The target is a DUF6455 domain-containing protein from Rhodobacterales, or possibly one domain of it: MTHMTLPRPGEACLMHGMAERIGADVERAALQGEISDGERADMVARCAQCTCHDACILWMLEHQGPQEAPPAYCLNTQELLYLRAVQRDLRAE

The starting design is a 91-residue minibinder: MSREEIVRAIARLIEKVLEIIEAEAEAEDRETLLRYLEELAEEEGGDGAAIVRKVIEMIRNAPPSESGEELRMLIFDAAFKEAREMLEEAD

Computed backbone of the complex, before any changes:
Amino acid sequence: MTHMTLPRPGEACLMHGMAERIGADVERAALQGEISDGERADMVARCAQCTCHDACILWMLEHQGPQEAPPAYCLNTQELLYLRAVQRDLRAE
Amino acid sequence: MSREEIVRAIARLIEKVLEIIEAEAEAEDRETLLRYLEELAEEEGGDGAAIVRKVIEMIRNAPPSESGEELRMLIFDAAFKEAREMLEEAD
Repeated sequence: MTHMTLPRPGEACLMHGMAERIGADVERAALQGEISDGERADMVARCAQCTCHDACILWMLEHQGPQEAPPAYCLNTQELLYLRAVQRDLRAE
Repeated sequence: MSREEIVRAIARLIEKVLEIIEAEAEAEDRETLLRYLEELAEEEGGDGAAIVRKVIEMIRNAPPSESGEELRMLIFDAAFKEAREMLEEAD
């Protein structure tokens, strides 16, 4: 059993908070098979590699509603924006 | 206290909540999470304690069926919601 990529406090929580502010629902996507468990784990691992957790928390305190993009340092930017676009297309149907 | 100082104090409190969530990941036990959060509330005092006590109340009211990951995300969301309300009152 590979239990990879979660050595840091609350990285899954930080990823979740950023996704909500971007308008992407990563947990739902994983449940519905739109992303694999491995892809979700990779997104959490990017938060574990991130050196900007303080800035991330401050940003999330100041921004609550849908934002056009994550802060520039966010390593999950491409994945979050891609997932949001996919989910918006599904809702339009 | 300036708004910037308030925001930074709240961010440090959020970091402490995240540390508690990580420290008890293997416990998967609400009683342990609540005990550490109550200790944090006693340490913080004032407005910080109010945020933490609201989180404690939310955890106590959460359905027993919530998984460890879902519960941790609820704690995180509750902490940010209370912190946001605190900032709005400071404005």

The site is mostly helical. One stretch of the target runs from Arg8 to Arg21, another from Asp54 to Gln64, and Glu27 and Arg40 lie nearby. The binder meets them with its first and fourth helices. Every structure and binding effect here comes from computer modelling, with nothing measured. Each design swaps one or two binder residues in the working design, the best so far.

We begin with Glu69 to Val, in the binder's fourth helix, where the glutamate forms a salt bridge with the target's Arg40. Binding probably stays as it was. The valine finds no lasting partner, which suggests the bridge adds little.

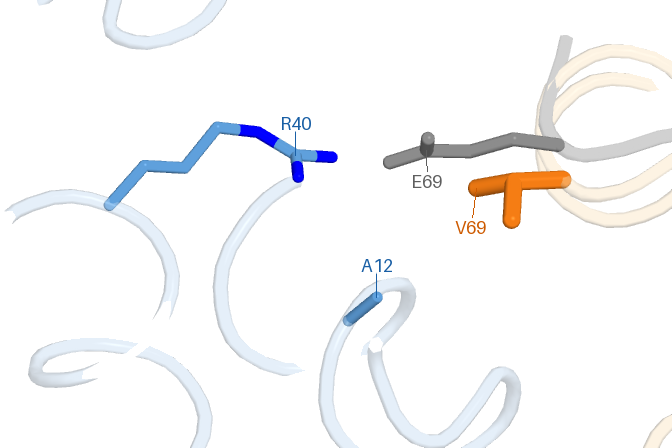
Glu69 to Val near the target's Ala12 and Arg40, with the old side chain gray, the new one orange and target residues blue. Each close-up shows one of several predicted models, with close polar atoms joined by dashes; the text follows the consensus of the predictions, so the two can differ.

Further along that helix comes Arg84 to Ala. The arginine rests against the target's Gln64. The computed result is level with the working design. Alanine still reaches Gln64, so the long, charged side chain seems dispensable.

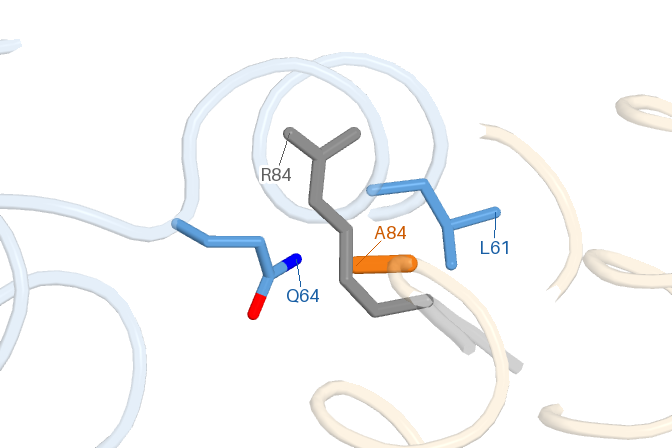
Arg84 to Ala beside the target's Leu61 and Gln64.

The next design pairs Leu18 to Ile with Leu87 to Ala. Leu18, in the first helix, touches the target's Leu14, while Leu87, in the fourth, only grazes its Leu61. The prediction is no real difference. Ile18 leans on the target's Ile57 instead, and Ala87 makes no steady contact. One hydrophobic contact may simply replace another.

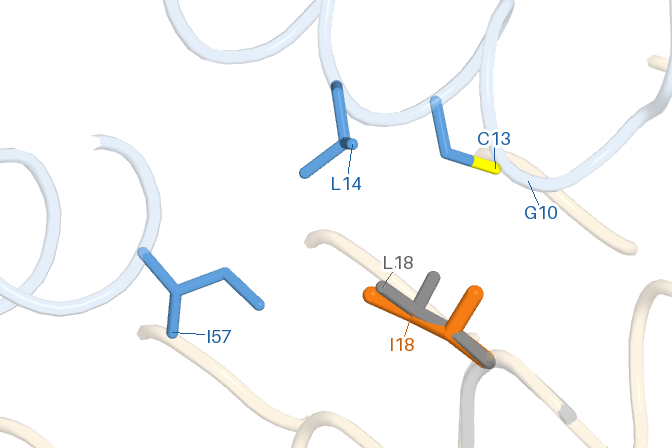
Leu18 to Ile among the target's Gly10, Cys13, Leu14 and Ile57.

Now take Glu22 to Ile together with Phe76 to Glu. Glu22, in the first helix, lies against the target's Arg8 and Pro9, and Phe76, in the fourth, covers its Cys13 and Leu14. Binding probably deteriorates sharply, and the model cannot place the binder with confidence. Putting a charge on a hydrophobic patch is a plausible cause, though either swap could contribute.

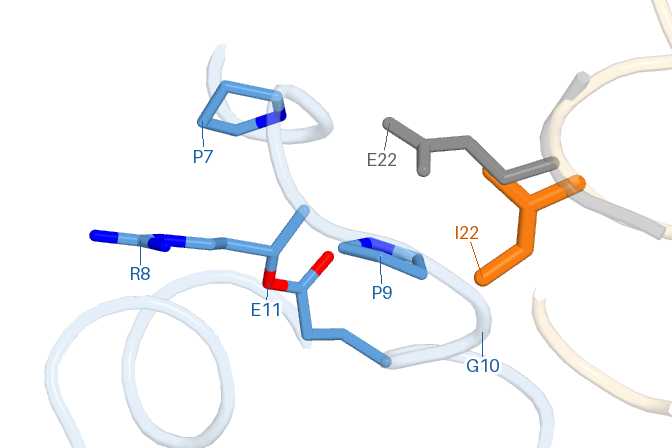
Glu22 to Ile near the target's Arg8, Pro9 and Gly10, with the variant overlaid on the earlier pose.

Arg72 to Trp and Phe80 to Trp both fall in the fourth helix. Arg72 brushes the target's Cys13, and Phe80 nestles against its Ile57, Met60 and Leu61. The computed effect is strongly negative, with no reliable bound arrangement. Tryptophan may be too bulky for the space Phe80 fills, but the two swaps cannot be separated.

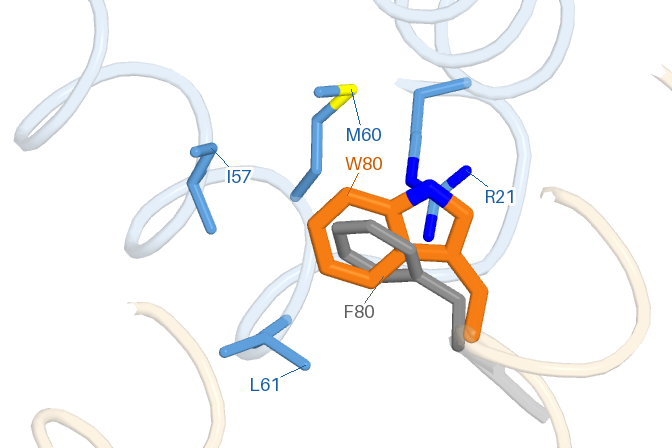
Phe80 to Trp with the target's Arg21, Ile57, Met60 and Leu61.

Glu22 to Ile returns, this time with Leu18 to Ala. The original residues touch the target's Arg8 and Pro9, and its Leu14, respectively. The predicted verdict is worse. Both new side chains settle on the target's Pro9, and contacts shift along the first helix, where Ala11 leaves the target's Leu58. Lost hydrophobic bulk at 18 or lost polarity at 22 could be responsible. The milder drop also hints that Phe76 to Glu contributed to the earlier collapse.

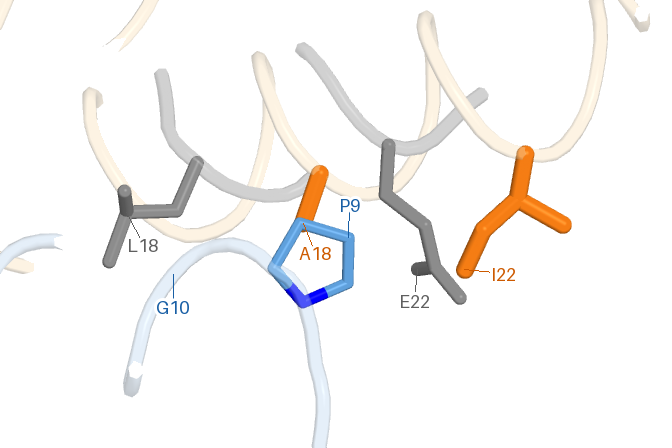
Glu22 to Ile and Leu18 to Ala near the target's Pro9 and Gly10, with the old binder overlaid on the new pose.

Also in the first helix are Val7 to Ile and Glu19 to Asp. Val7 sits at the fringe of the target's Leu58, Leu61 and Glu62, and Glu19 has no regular partner. Binding probably persists unchanged. Ile7 reaches Glu62 and Asp19 stays unengaged, as might be expected of conservative swaps at the margins.

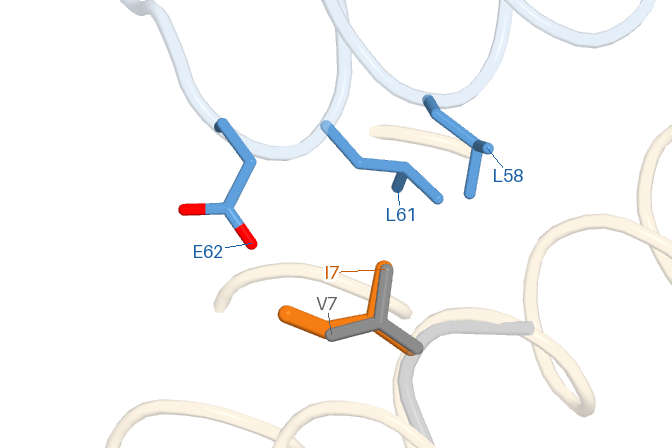
Val7 to Ile beside the target's Leu58, Leu61 and Glu62.

Arg3 to Phe, early in the first helix, comes with Glu69 to Ala. The old residues form salt bridges with the target's Glu62 and Arg40, respectively. The computed outcome is flat. Neither replacement holds on to the target, although the binder's Leu18, Ile21 and Leu87 pick up packing contacts. The bridges appear expendable, perhaps because water competes well for exposed charges.

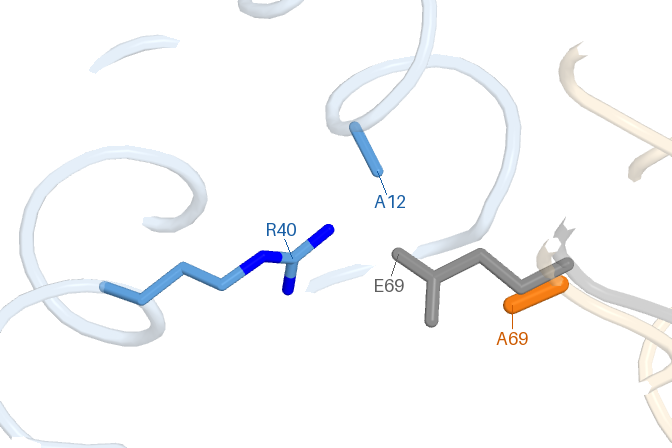
Glu69 to Ala near the target's Ala12 and Arg40.

Leu87 to Arg changes the residue that skims the target's Leu61. The prediction comes out worse. Arg87 pairs with the target's Glu62, and the binder's Arg3 loses that partner. Since the previous design gave up the Arg3 bridge at no apparent cost, these contacts don't fully explain the decline.

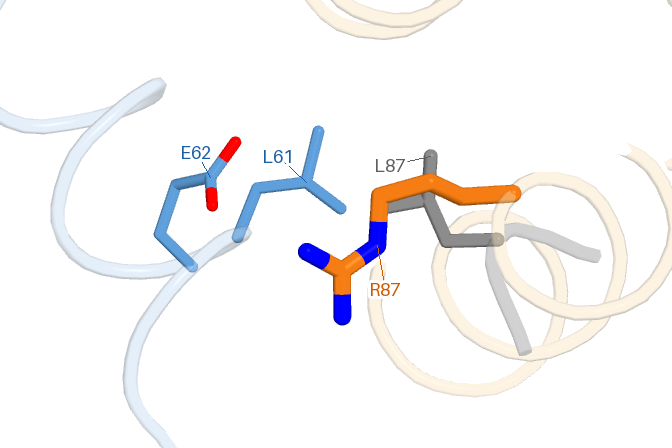
Leu87 to Arg beside the target's Leu61 and Glu62.

Val7 to Met revisits the loose contact with the target's Leu58, Leu61 and Glu62. Binding is expected to stay about the same. Methionine lies against Leu61 and Glu62, but as with isoleucine, extra contact at this edge seems to count for little.

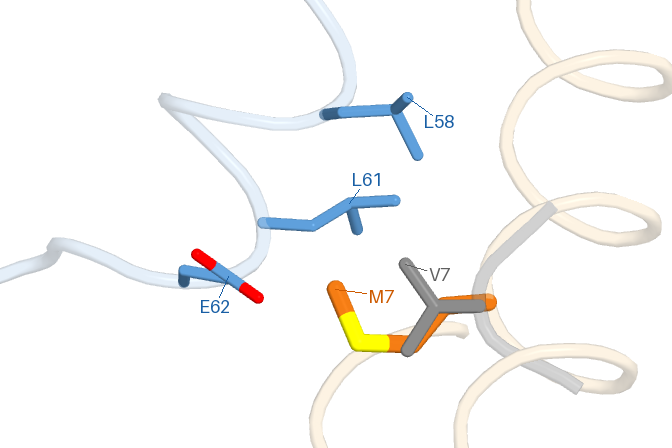
Val7 to Met with the target's Leu58, Leu61 and Glu62.

Phe76 to His is combined with Asp77 to Ser. The phenylalanine covers the target's Cys13 and Leu14, while the aspartate hydrogen-bonds to its His16 and sits near the like charge of its Glu20. Computed binding falls steeply, and no dependable pose emerges. A smaller, more polar ring may suit the hydrophobic patch poorly, though the serine could share the blame.

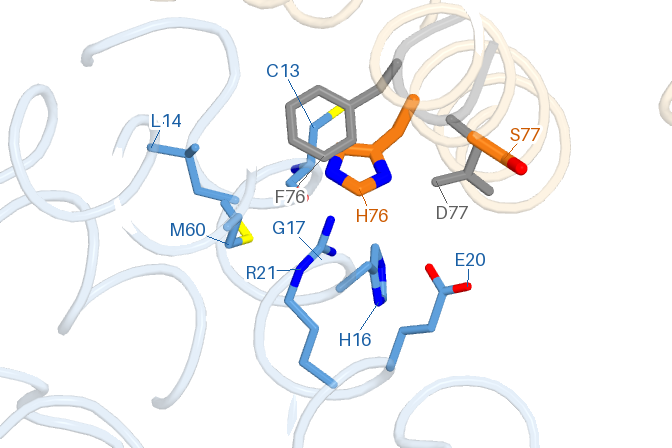
Phe76 to His and Asp77 to Ser facing the target's Cys13, Leu14, His16 and Glu20.

Phe76 to Tyr, on its own, adds just a hydroxyl to the ring over the target's Cys13 and Leu14. The model calls it worse. Tyrosine keeps the same partners, so the contacts offer no explanation. One possibility is that the hydroxyl is partly shielded from water without gaining a hydrogen bond in return.

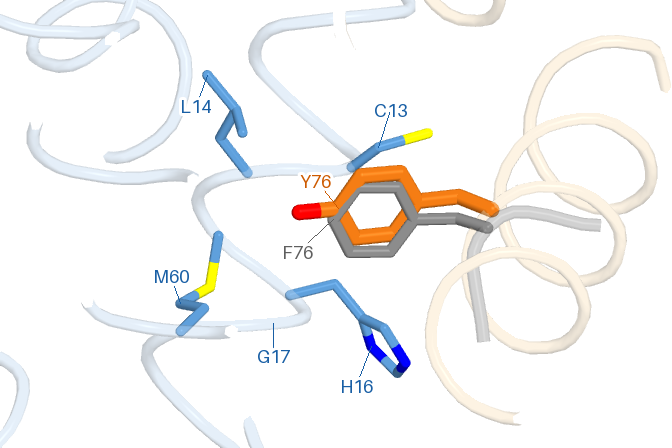
Phe76 to Tyr near the target's Cys13, Leu14, Gly17 and Met60.

Phe76 to Arg arrives with Arg84 to Gln, changing the residues on the target's Cys13 and Leu14 and on its Gln64. Binding probably suffers badly, and the binder's placement becomes uncertain. Position 84 has already tolerated alanine, so suspicion falls on 76, where every replacement tried is more polar than phenylalanine.

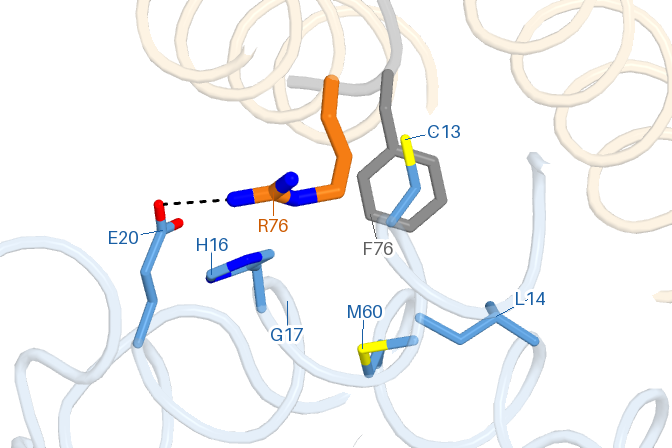
Phe76 to Arg among the target's Cys13, Leu14, His16, Glu20 and Met60.

Asp77 to His replaces the acid that bonds to the target's His16 and lies close to its Glu20. The computed effect is neutral. His77 touches and hydrogen-bonds to Glu20, while the binder's Glu69 takes up His16 but approaches the target's acidic Glu27. One charge repulsion may have been traded for another.

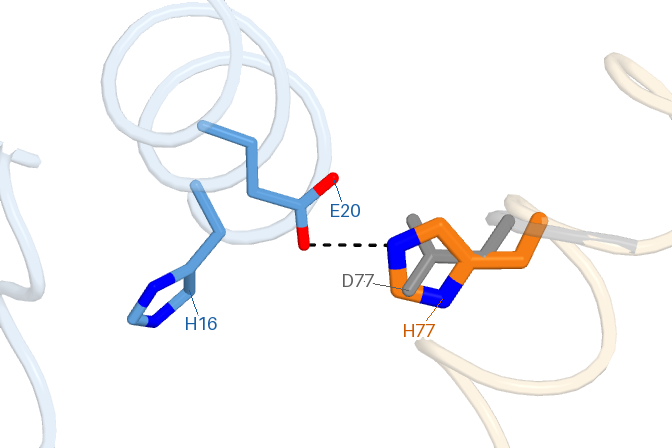
Asp77 to His beside the target's His16 and Glu20.

Phe80 to Ser alters the residue seated on the target's Ile57, Met60 and Leu61. The prediction is far worse, with no trustworthy pose. This swap comes alone, so the loss belongs to position 80. A small, polar serine presumably cannot cover the hydrophobic surface that the ring does.

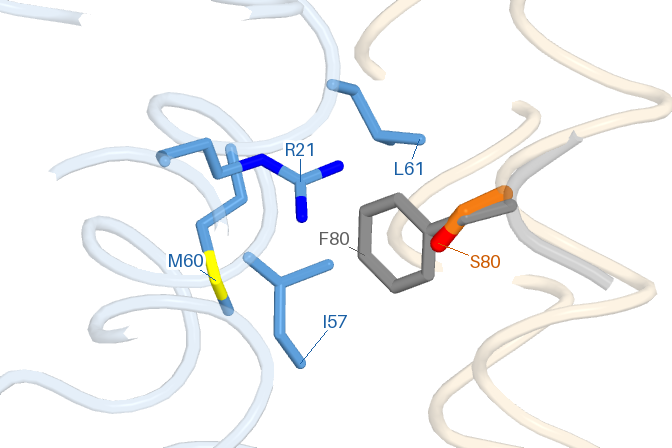
Phe80 to Ser with the target's Arg21, Ile57, Met60 and Leu61.

Glu22 to Asp shortens the side chain lying against the target's Arg8 and Pro9 by one carbon. Binding probably improves a great deal, and this becomes the working design. Asp22 still touches Arg8, now forms a salt bridge with it, and hydrogen-bonds to the backbone of the target's Gly10. Nearby, the binder's Leu18 gains the target's Gly10 and Ile57, and its Ile21 gains Pro9.

Similar packing appeared in designs with no predicted gain, so the polar contacts are the likelier cause. Gly10 lies near the start of a target helix, where backbone NH groups often lack partners, and aspartate is well suited to capping them.

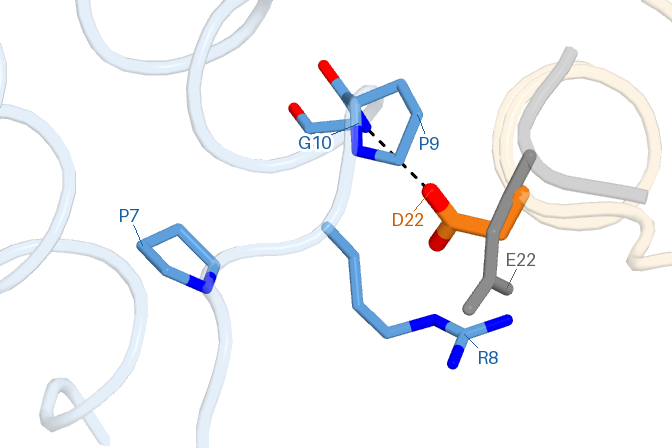
Glu22 to Asp near the target's Pro7, Arg8, Pro9 and Gly10.

With Asp22 in place, the next design makes Glu69 to Gln and Met73 to Tyr in the fourth helix. Glu69 bridges to the target's Arg40, and Met73 lies across its Ala12, Cys13, His16 and Glu27. The computed outcome is a clear gain, and both swaps join the working design.

Tyr73 keeps the methionine's packing and adds hydrogen bonds to the target's Glu27 and Arg40. Gln69 turns to the target's Pro9, touching it and bonding to its backbone. Tyrosine plausibly suits a patch with both a surface for its ring and polar partners for its hydroxyl, but neither swap is tested alone.

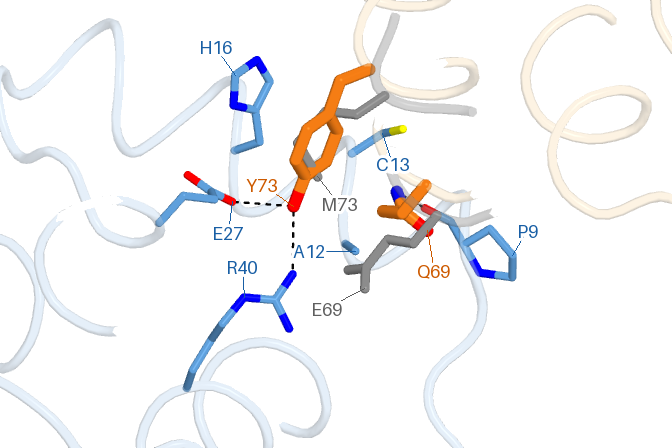
Met73 to Tyr and Glu69 to Gln among the target's Pro9, Ala12, Cys13, His16, Glu27 and Arg40.

Ala11 to Val is then paired with Gln69 to Arg. Ala11, in the first helix, touches the target's Leu58, and Gln69 holds its Pro9. No real difference is predicted, so the working design stands. Val11 adds the target's Ile57. Arg69 bridges to the target's Glu27 but presses against its positively charged Arg40, and the binder's Arg3 lets go of Glu62. Gains and losses may cancel.

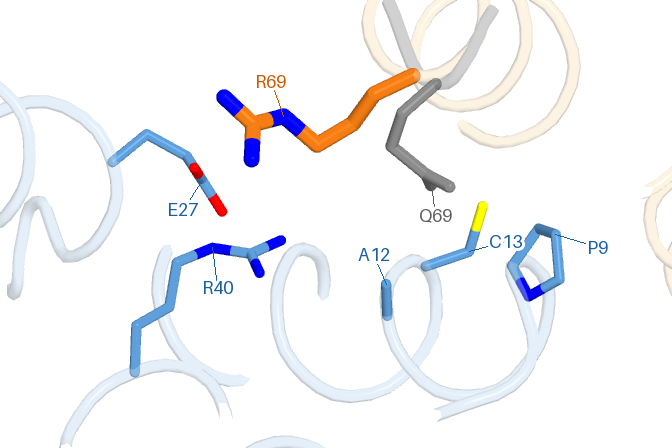
Gln69 to Arg near the target's Pro9, Glu27 and Arg40.

Gln69 to Arg is also tried with Asp22 to Ala. In the working design, Gln69 bonds to the backbone of the target's Pro9, while Asp22 touches its Arg8 and bonds to the backbone of its Gly10. Binding probably deteriorates severely. Ala22 hardly reaches the target, and the binder's Leu18 and Ile21 slip off Gly10 and Pro9. Arg69 behaves much as it did in the previous design, which points to losing the aspartate as the likely cause.

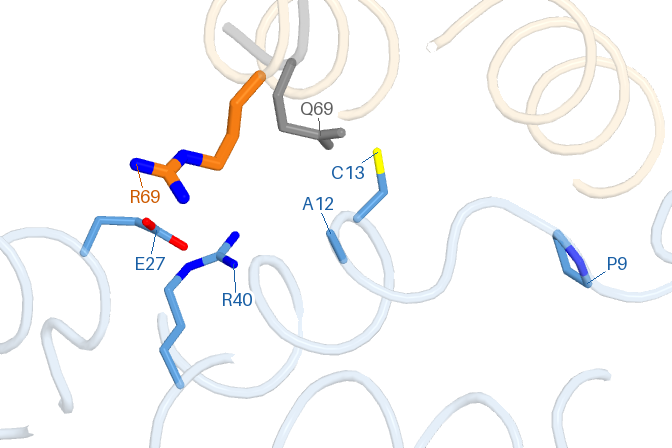
Gln69 to Arg with the target's Pro9, Ala12, Cys13, Glu27 and Arg40.

The best design overall carries Glu22 to Asp, Glu69 to Gln and Met73 to Tyr. It has a confidently modelled interface and is predicted to bind far better than the start: MSREEIVRAIARLIEKVLEIIDAEAEAEDRETLLRYLEELAEEEGGDGAAIVRKVIEMIRNAPPSESGQELRYLIFDAAFKEAREMLEEAD

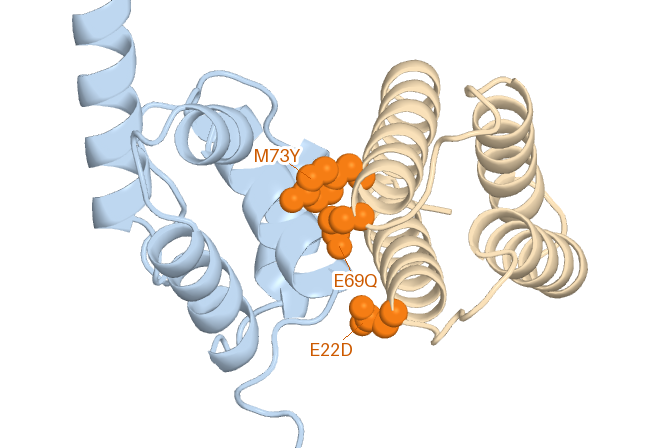
The whole final complex, with the target pale blue, the binder pale orange and the changed side chains as orange spheres.

For this target, the predictions favor a hydrophobic center with well-placed polar groups around it. The binder's Phe76 covers the target's Cys13 and Leu14, and its Phe80 covers Ile57, Met60 and Leu61. Both are best kept as phenylalanine, since every design that changed either lost predicted binding. Alongside them, the first helix supplies nonpolar packing through Ile10, Ala11, Ile14, Leu18 and Ile21.

At binder position 22, the predictions favor aspartate, a short acid that reaches the backbone of the target's Gly10 beside Arg8. They also favor Tyr73, bonding to the target's Glu27 and Arg40, in combination with Gln69, although 69 accepts varied side chains. Positions 3, 7 and 84 look forgiving, and 77 takes aspartate or histidine.

The modelled results argue against polar or charged residues at 76, a small polar residue and possibly tryptophan at 80, nonpolar residues at 22, and arginine at 87. They give little reason to chase salt bridges at the rim of the site.